The target is the tRNA wybutosine-synthesizing protein 3 homolog from Bdelloidea.

Target sequence: MSKHFDQWKHDALSSDKEDLSRKHSIDDYIVNVINRINGHNDYYTSSSCSGRTLVLSSSSTVTSSTKSDCQWLYVTHEHADLEAVLNCLEQRPKEIDMVSIKFEAFILHVICRTLECAKVLLNIALECGYRNSGLVISNQGKITLAIRSTHVLEVPLVIGGNLAVDQNYITQIVSIANEKMTANKTKIDKFSLCIENKLNIT

Starting minibinder: MVKAFAIDPDFEPPDELEGMTDEEIEEIEVAKVEPDEESGVAFYVFRLPDGSLVVYGEVVDPENVGDAFLDELEEVIREELAKQ

Predicted complex (target, then binder):
């Protein structure tokens, strides 16, 4: 199994695969976390997002598995700008039936060499408050750790083609999303310190 | 039976279980590691149709997360992997 892992890591790190998420840039906020994990012999990262606030359109029958069917009207990895959110709602394409605002917290997938090292990193994630973290062990023996939290927000703003909420409501929802982004970044900072202090690099 | 989903009402199932009914999820649960008096984490192990294992932890007491319970989890995972 370790020879398969070394080849997988080499292939993953020597090839910058295109990010298939809806974001088009590298998340600088988590670069140090990613580099620390990739620098350890027993791990490598496969996918990541530092967290984001989205305004996205969808059909009346929205599913999470059809992200390619959604149009991202606004995206940020920082605090959302209220005026930008209001403008994207005003300028939305006329055929759009539903628009929602969504907050997605930090997520990181880590491929682990062994169950022992997966256990170590899973414990660090759980201690740092990533309560939705878990493992997937494929039938080929590949061990993937998903590091994720329960911090979510998803609120419809346009329903049936019409704005279902007023501007004061939108202002408050944007404020809530920004509070979640602040908490998200604080938790990433804690995780970074936990990795530095608890993950044996040598 | 302790179900992680009932302990944390805001909890969402892992992506690998998405779209499954509660009955279907219950049918593929092959093991669990319950929290003890001083452990703050429950673990659940599911086996997918392709033989893959999905291991899922829920923190029920964040003040009491420790390393010792993960040795039991590792034993359970190794037992399930041995069944192939």
């Amino acid at each position: 199994m370790s020879k398969h892992f070394d080849q997988w890591k080499h292939d993953a790190l020597s090839s910058d695969k295109e990010d298939l998420s809806r974001k088009h840039s590298i998340d600088d906020y988590i670069v140090n976390v990613i580099n620390r994990i990739n620098g350890h012999n027993d791990y490598y990262t496969s996918s990541s997002c530092s967290g984001r606030t989205l305004v996205l359109s969808s059909s009346s029958t929205v599913t999470s598995s059809t992200k390619s069917d959604c149009q991202w009207l606004y995206v940020t990895h920082e605090h959302a700008d209220l005026e930008a959110v209001l403008n994207c709602l005003e300028q939305r394409p006329k055929e759009i039936d539903m628009v929602s605002i969504k907050f997605e917290a930090f997520i990181l997938h880590v491929i682990c060499r062994t169950l022992e090292c997966a256990k170590v990193l899973l414990n660090i994630a759980l201690e740092c408050g990533y309560r939705n973290s878990g493992l997937v062990i494929s039938n080929q023996g590949k061990i993937t750790l998903a590091i994720r939290s329960t911090h979510v927000l998803e609120v419809p703003l346009v329903i049936g083609g019409n704005l279902a909420v007023d501007q004061n409501y939108i202002t408050q929802i944007v404020s809530i999303a920004n509070e979640k982004m602040t908490a998200n970044k604080t938790k990433i900072d804690k995780f970074s310190l936990c990795i530095e202090n608890k993950l044996n690099i040598t | 039976m302790v179900k992680a989903f009932a302990i944390d009402p805001d909890f969402e199932p892992p992506d690998e279980l998405e779209g499954m009914t509660d009955e279907e999820i219950e049918e593929i649960e092959v093991a669990k590691v319950e929290p003890d008096e001083e452990s703050g984490v429950a673990f659940y192990v599911f086996r997918l149709p392709d033989g893959s294992l999905v291991v899922y932890g829920e923190v029920v007491d964040p003040e009491n997360v420790g390393d010792a319970f993960l040795d039991e989890l590792e034993e359970v995972i190794r037992e399930e992997l041995a069944k192939q």

Nothing here has been measured in an experiment: all structures and effects on binding are computed predictions.

## Mutant 1: Phe69Trp

Phe69, in the binder's second helix, only grazes target Asn123. With tryptophan in its place, the mutant scores above the starting design and becomes the parent for the swaps that follow. Trp69 lies against target Leu122, Asn123 and Leu126, so the larger ring probably covers a partly hydrophobic helix face that phenylalanine hardly reaches.

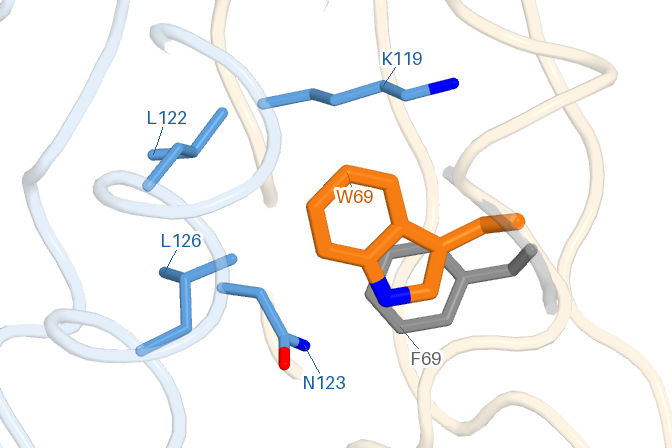
Phe69Trp, with the old side chain gray, the new one orange, and target Lys119, Leu122, Asn123 and Leu126 blue. Throughout, dashed lines are the polar contacts of just the one model drawn; the text goes by what most predictions agree on, which may be fewer bonds.

## Mutant 2: Val65Arg and Gly66Lys

In a binder loop, Val65 rests on target Leu126 and Glu127, while the Gly66 backbone hydrogen-bonds to target Asn123. The double mutant is a far poorer predicted binder than the parent. The binder shifts, Arg65 keeps only Leu126, and Lys66 finds no lasting partner. Long, charged side chains may fit poorly in this close approach to the target helix.

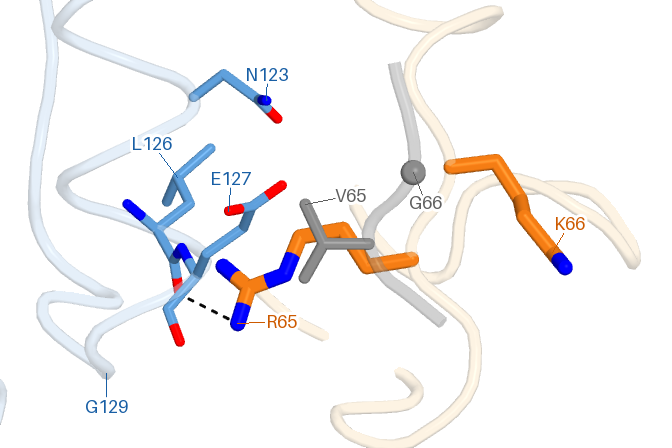
Val65Arg and Gly66Lys beside target Asn123, Leu126 and Glu127.

## Mutant 3: Glu16Phe and Tyr56Gln

Binder loop residue Glu16 touches target Val136, and Tyr56, on the binder's third strand, leans on and hydrogen-bonds to target Asn132. The mutant scores about level with the parent, which is retained. Phe16 adds contact with target Arg148, and Gln56 bonds to target Asn132 and Ser133. However, the binder moves and its Trp69 leaves target Asn123 and Leu126, perhaps cancelling the gains.

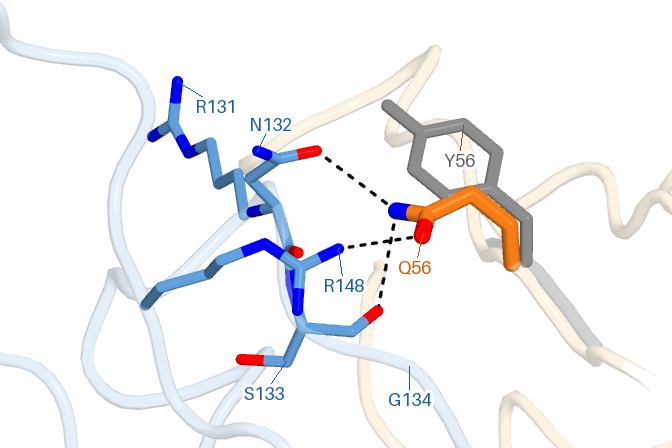
Tyr56Gln with target Asn132, Ser133 and Arg148.

## Mutant 4: Asp71Trp

Asp71, in the binder's second helix, forms a salt bridge with target Lys119. The tryptophan mutant is inferior by the score and is set aside. Trp71 scarcely meets the lysine, and the lost charge pair probably outweighs new contacts made by binder residues 6 to 8.

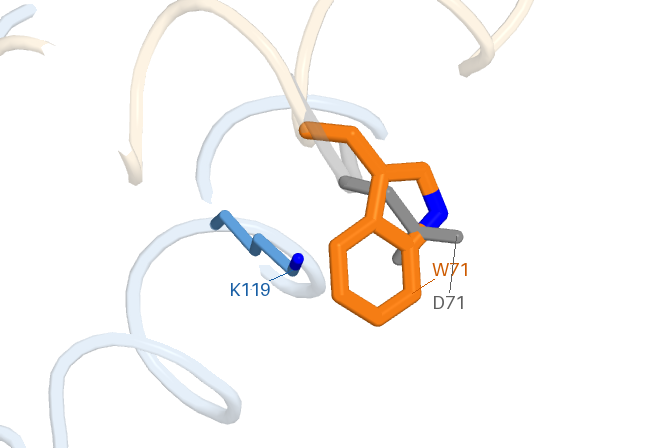
Asp71Trp beside target Lys119.

## Mutant 5: Val55Leu and Val65Asn

Val55, on the binder's third strand, meets target Leu135 through both backbone pairing and packing; binder loop residue Val65 touches target Leu126 and Glu127. This mutant scores far below the parent. It cannot be placed reliably on the target, so there are no contacts to explain the result.

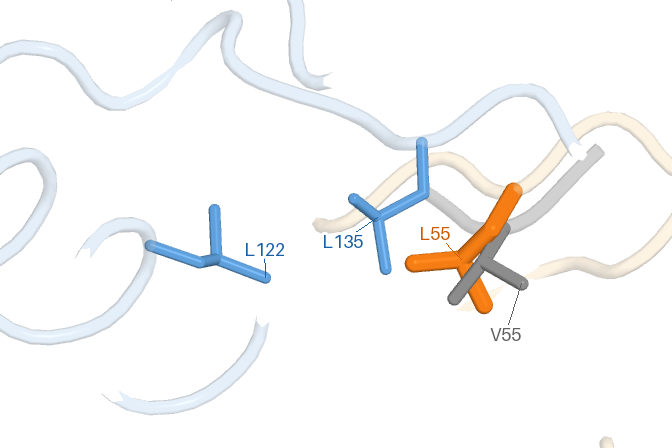
Val55Leu with target Leu122 and Leu135.

## Mutant 6: Ser52Gln and Val59Trp

On the binder's third strand, Ser52 touches target Ser138 and bonds to the backbone of target Asn139, while Val59 rests on target Arg131. Swapping both gives a much poorer predicted binder. Trp59 also reaches target Leu126, but the pose changes, binder Phe43 and Val65 lose that leucine, and Gln52 only skims the target. The added bulk may displace existing packing.

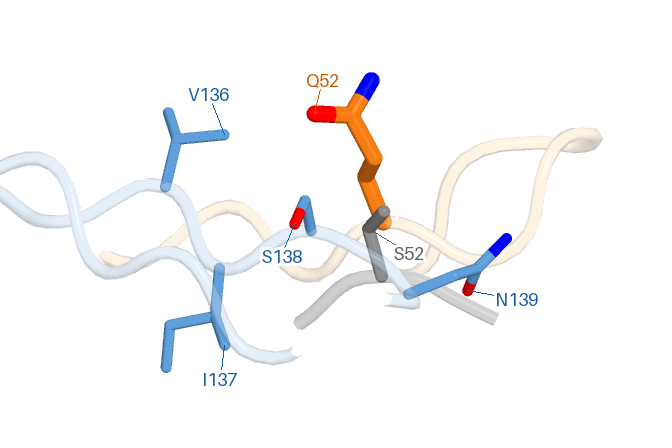
Ser52Gln alongside target Val136, Ile137, Ser138 and Asn139.

## Mutant 7: Asp10Gly and Pro14Ile

Binder loop residues Asp10 and Pro14 lightly brush target Thr150 and Arg148, respectively. The mutant scores below the parent. Gly10 has no stable contact, Ile14 remains marginal, and the shifted binder loses interactions including the salt bridge from its Asp15 to target Arg148. Adding glycine and removing proline plausibly loosens the loop.

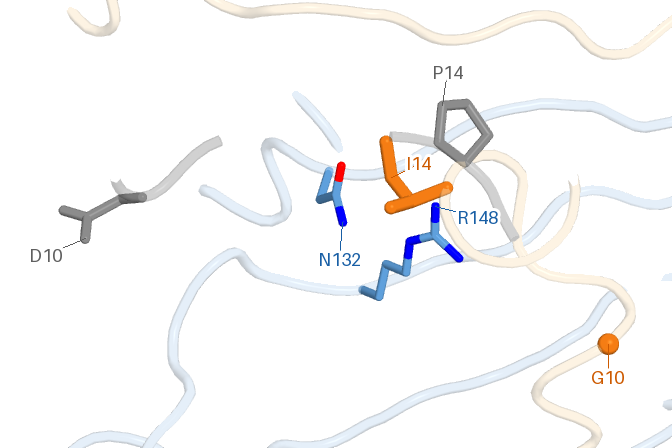
Asp10Gly and Pro14Ile with target Asn132 and Arg148.

## Mutant 8: Asp71Phe and Arg78Glu

In the binder's second helix, Asp71 pairs with target Lys119 and Arg78 lies against target Leu115. By the score, the mutant is far inferior to the parent. Phe71 makes no consistent contact and Glu78 hardly reaches the leucine. Losing the salt bridge and the packing probably both matter, although their shares are unknown.

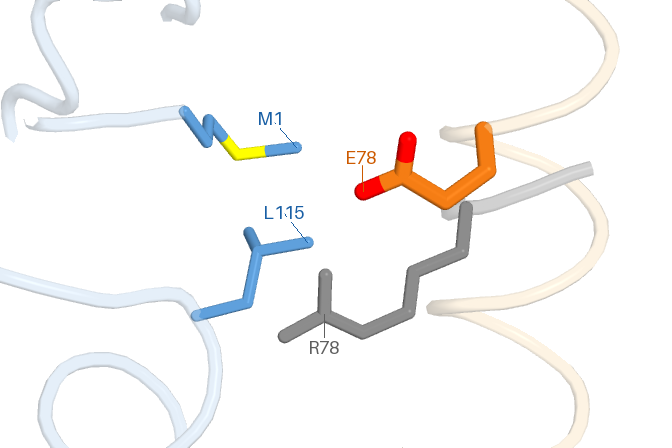
Arg78Glu with target Met1 and Leu115.

## Mutant 9: Val54Asn and Val55Met

On the binder's third strand, Val54 grazes target Leu135 and Val136, while Val55 pairs with Leu135. The result is a far poorer predicted binder. No dependable bound arrangement emerges, so disrupted strand pairing is only a conjecture, based on valine's preference for β-strands.

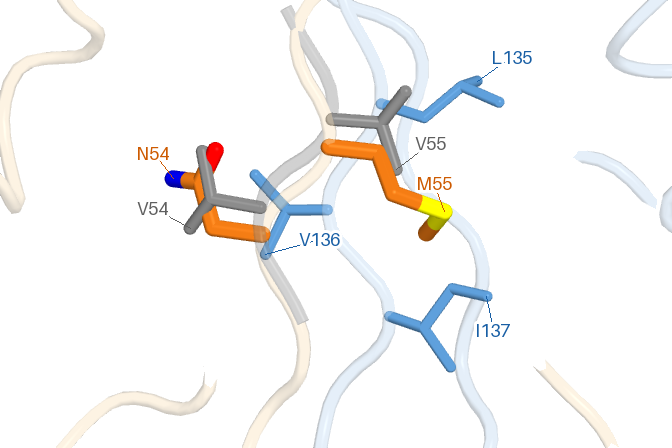
Val54Asn and Val55Met with target Leu135, Val136 and Ile137.

## Mutant 10: Asp50Ile and Asp71Asn

Binder loop residue Asp50 bonds through its backbone to target Asn139, and helical Asp71 pairs with target Lys119. Together the swaps score far below the parent. Ile50 keeps its bond, but binder Ser52 loses target Ser138 and Asn139. Asn71, similar in size to aspartate but neutral, scarcely engages the lysine, suggesting that charge matters there.

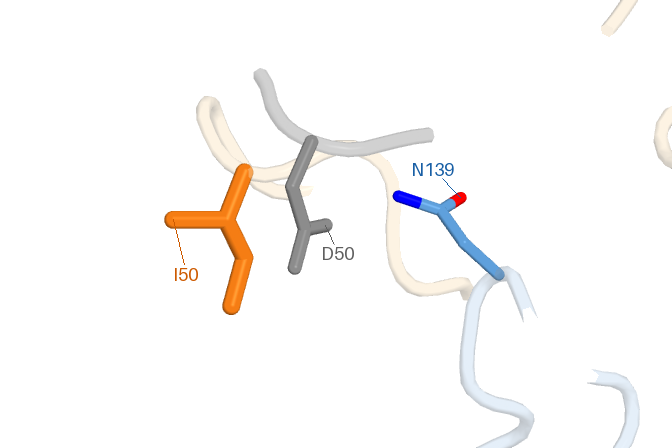
Asp50Ile beside target Asn139.

## Mutant 11: Asp15Pro and Ser52Thr

Binder loop residue Asp15 forms a salt bridge with target Arg148, and strand residue Ser52 contacts target Ser138 and Asn139. The mutant is superior by the score and becomes the parent. Pro15 rests against Arg148, while Thr52 keeps Ser138 without the Asn139 bond. Binder Asp8 now touches target His151, bonds to the Val152 backbone and pairs with Lys180. Proline may set the loop's shape and threonine may steady the strand, but neither is tested alone.

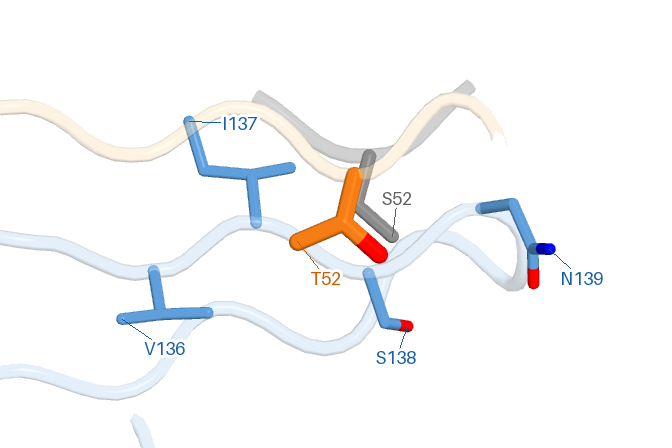
Ser52Thr alongside target Val136, Ile137, Ser138 and Asn139.

## Mutant 12: Phe5Val and Val55Leu

Binder loop residue Phe5 brushes target Glu154 and Val155, and strand residue Val55 pairs with target Leu135. Compared with the new parent, this is a much poorer predicted binder. Leu55 preserves the strand contacts, but Val5 has no steady partner, and binder Asp8 and Pro9 lose contacts with target residues 150 to 152. A less secure loop may contribute, though either swap could be responsible.

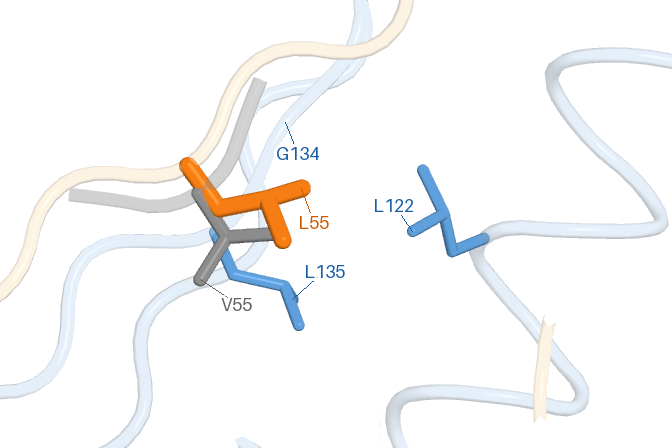
Val55Leu with target Leu122, Gly134 and Leu135.

## Mutant 13: Phe5Lys

Here lysine alone replaces binder Phe5, at the fringe of target Glu154 and Val155. The mutant scores far below the parent. Lys5 holds no contact, the binder shifts, and its Asp8 loses target His151, Val152 and Lys180. Despite its light contact, the aromatic ring seems to help position the loop.

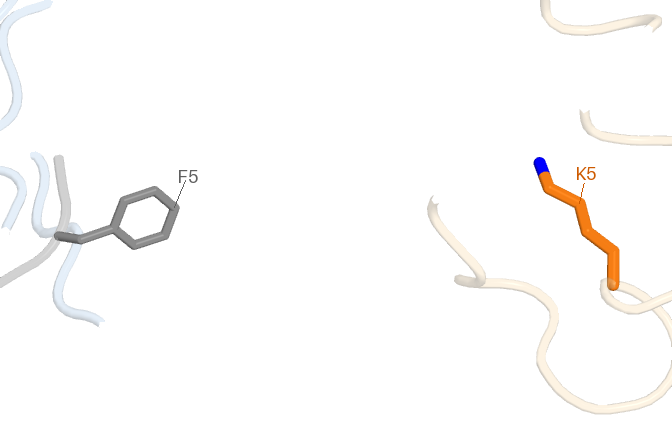
Phe5Lys, with the old binder overlaid on the new pose and no target residue near enough to draw.

## Mutant 14: Val54Phe

Val54, on the binder's third strand, has only glancing contact with target Leu135. Phenylalanine makes the design far inferior by the score. The ring reaches target Val136, yet backbone hydrogen bonds vanish from binder Pro9 to target Thr150 and from binder Gly66 to target Glu127. Its bulk may disturb the fit of those loops.

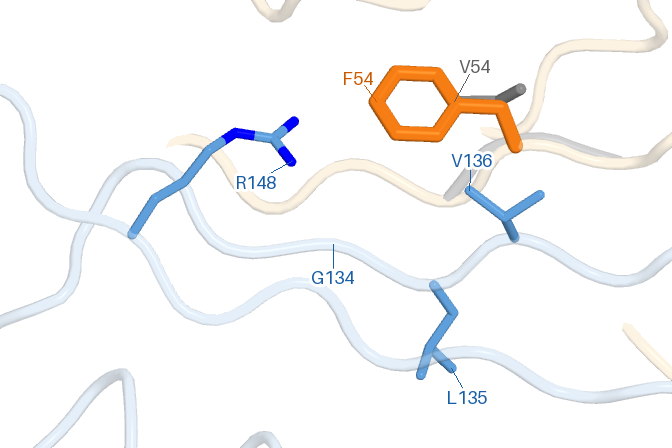
Val54Phe with target Leu135, Val136 and Arg148.

## Mutant 15: Phe11Gln

Binder loop residue Phe11 just reaches target Asn132 and Thr150. Glutamine here yields a far poorer predicted binder. Gln11 brushes only Thr150, and binder Asp8 again loses target His151, Val152 and Lys180, suggesting that the ring supports the loop's conformation.

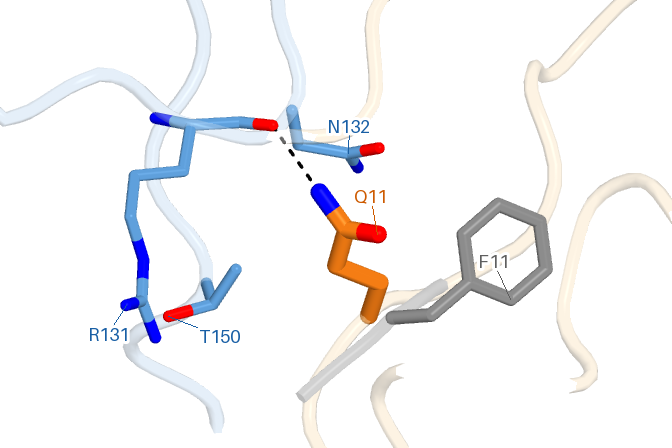
Phe11Gln with target Arg131, Asn132 and Thr150.

## Mutant 16: Phe11Tyr and Tyr56Gln

Binder loop residue Phe11 skims target Asn132 and Thr150, while strand residue Tyr56 touches and bonds to Asn132. The mutant scores above the parent, and both swaps are kept. Tyr11 retains an aromatic ring and the same light contacts. Gln56 hydrogen-bonds to target Asn132, including its backbone, and to Arg148, while binder Gly57 gains backbone pairing with target Ser133. This wider network probably helps, but the credit belongs to the pair, since Tyr56Gln brings no net gain in mutant 3.

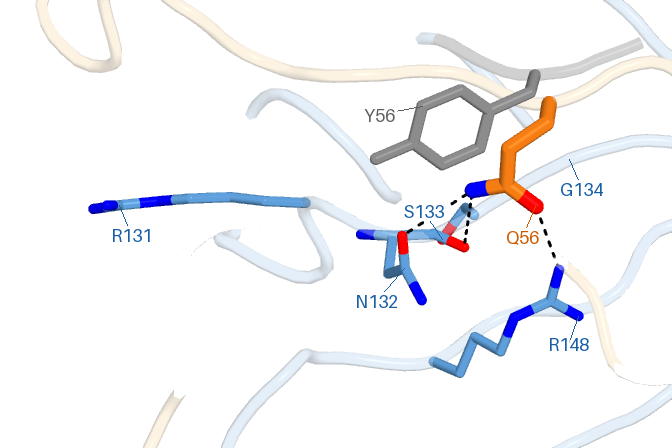
Tyr56Gln among target Arg131, Asn132, Ser133 and Arg148.

## The resulting design and the target's preferences

Mutant 16 is the best design overall and a far better predicted binder than the start. It carries Phe11Tyr, Asp15Pro, Ser52Thr, Tyr56Gln and Phe69Trp.

Final sequence: MVKAFAIDPDYEPPPELEGMTDEEIEEIEVAKVEPDEESGVAFYVFRLPDGTLVVQGEVVDPENVGDAWLDELEEVIREELAKQ

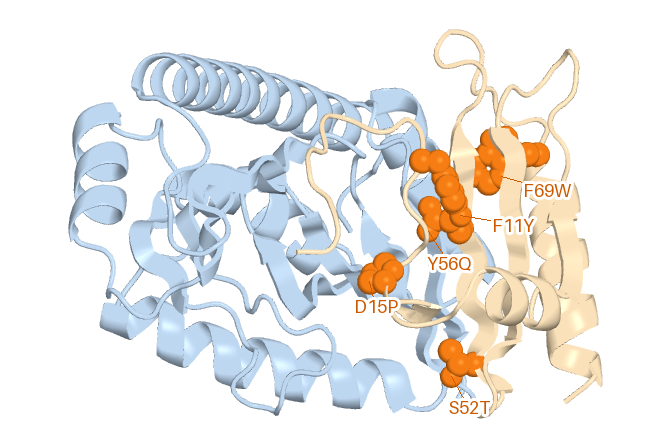
The final complex, with the target pale blue, the binder pale orange, and side chains changed from the start as orange spheres.

The predictions favor a binder strand that pairs through Leu53, Val55 and Gly57 with target Ile137, Leu135 and Ser133. Compact, β-branched residues suit binder positions 52, 54 and 55, and a hydrogen-bonding side chain suits 56. Against the target helix, they favor a large aromatic at binder position 69 over target Leu122 and Leu126, a negative charge at 71 for target Lys119, and retention of binder Val65, Gly66 and Arg78.

In the binder's N-terminal loop, the favored combination is aromatic rings at 5 and 11 with proline at 15, which appears to hold Asp8 against target His151, Val152 and Lys180. The predictions argue against enlarging the strand's valines, neutralizing position 71, placing long cations at 65 and 66 together, or removing loop rings merely because they make little direct contact.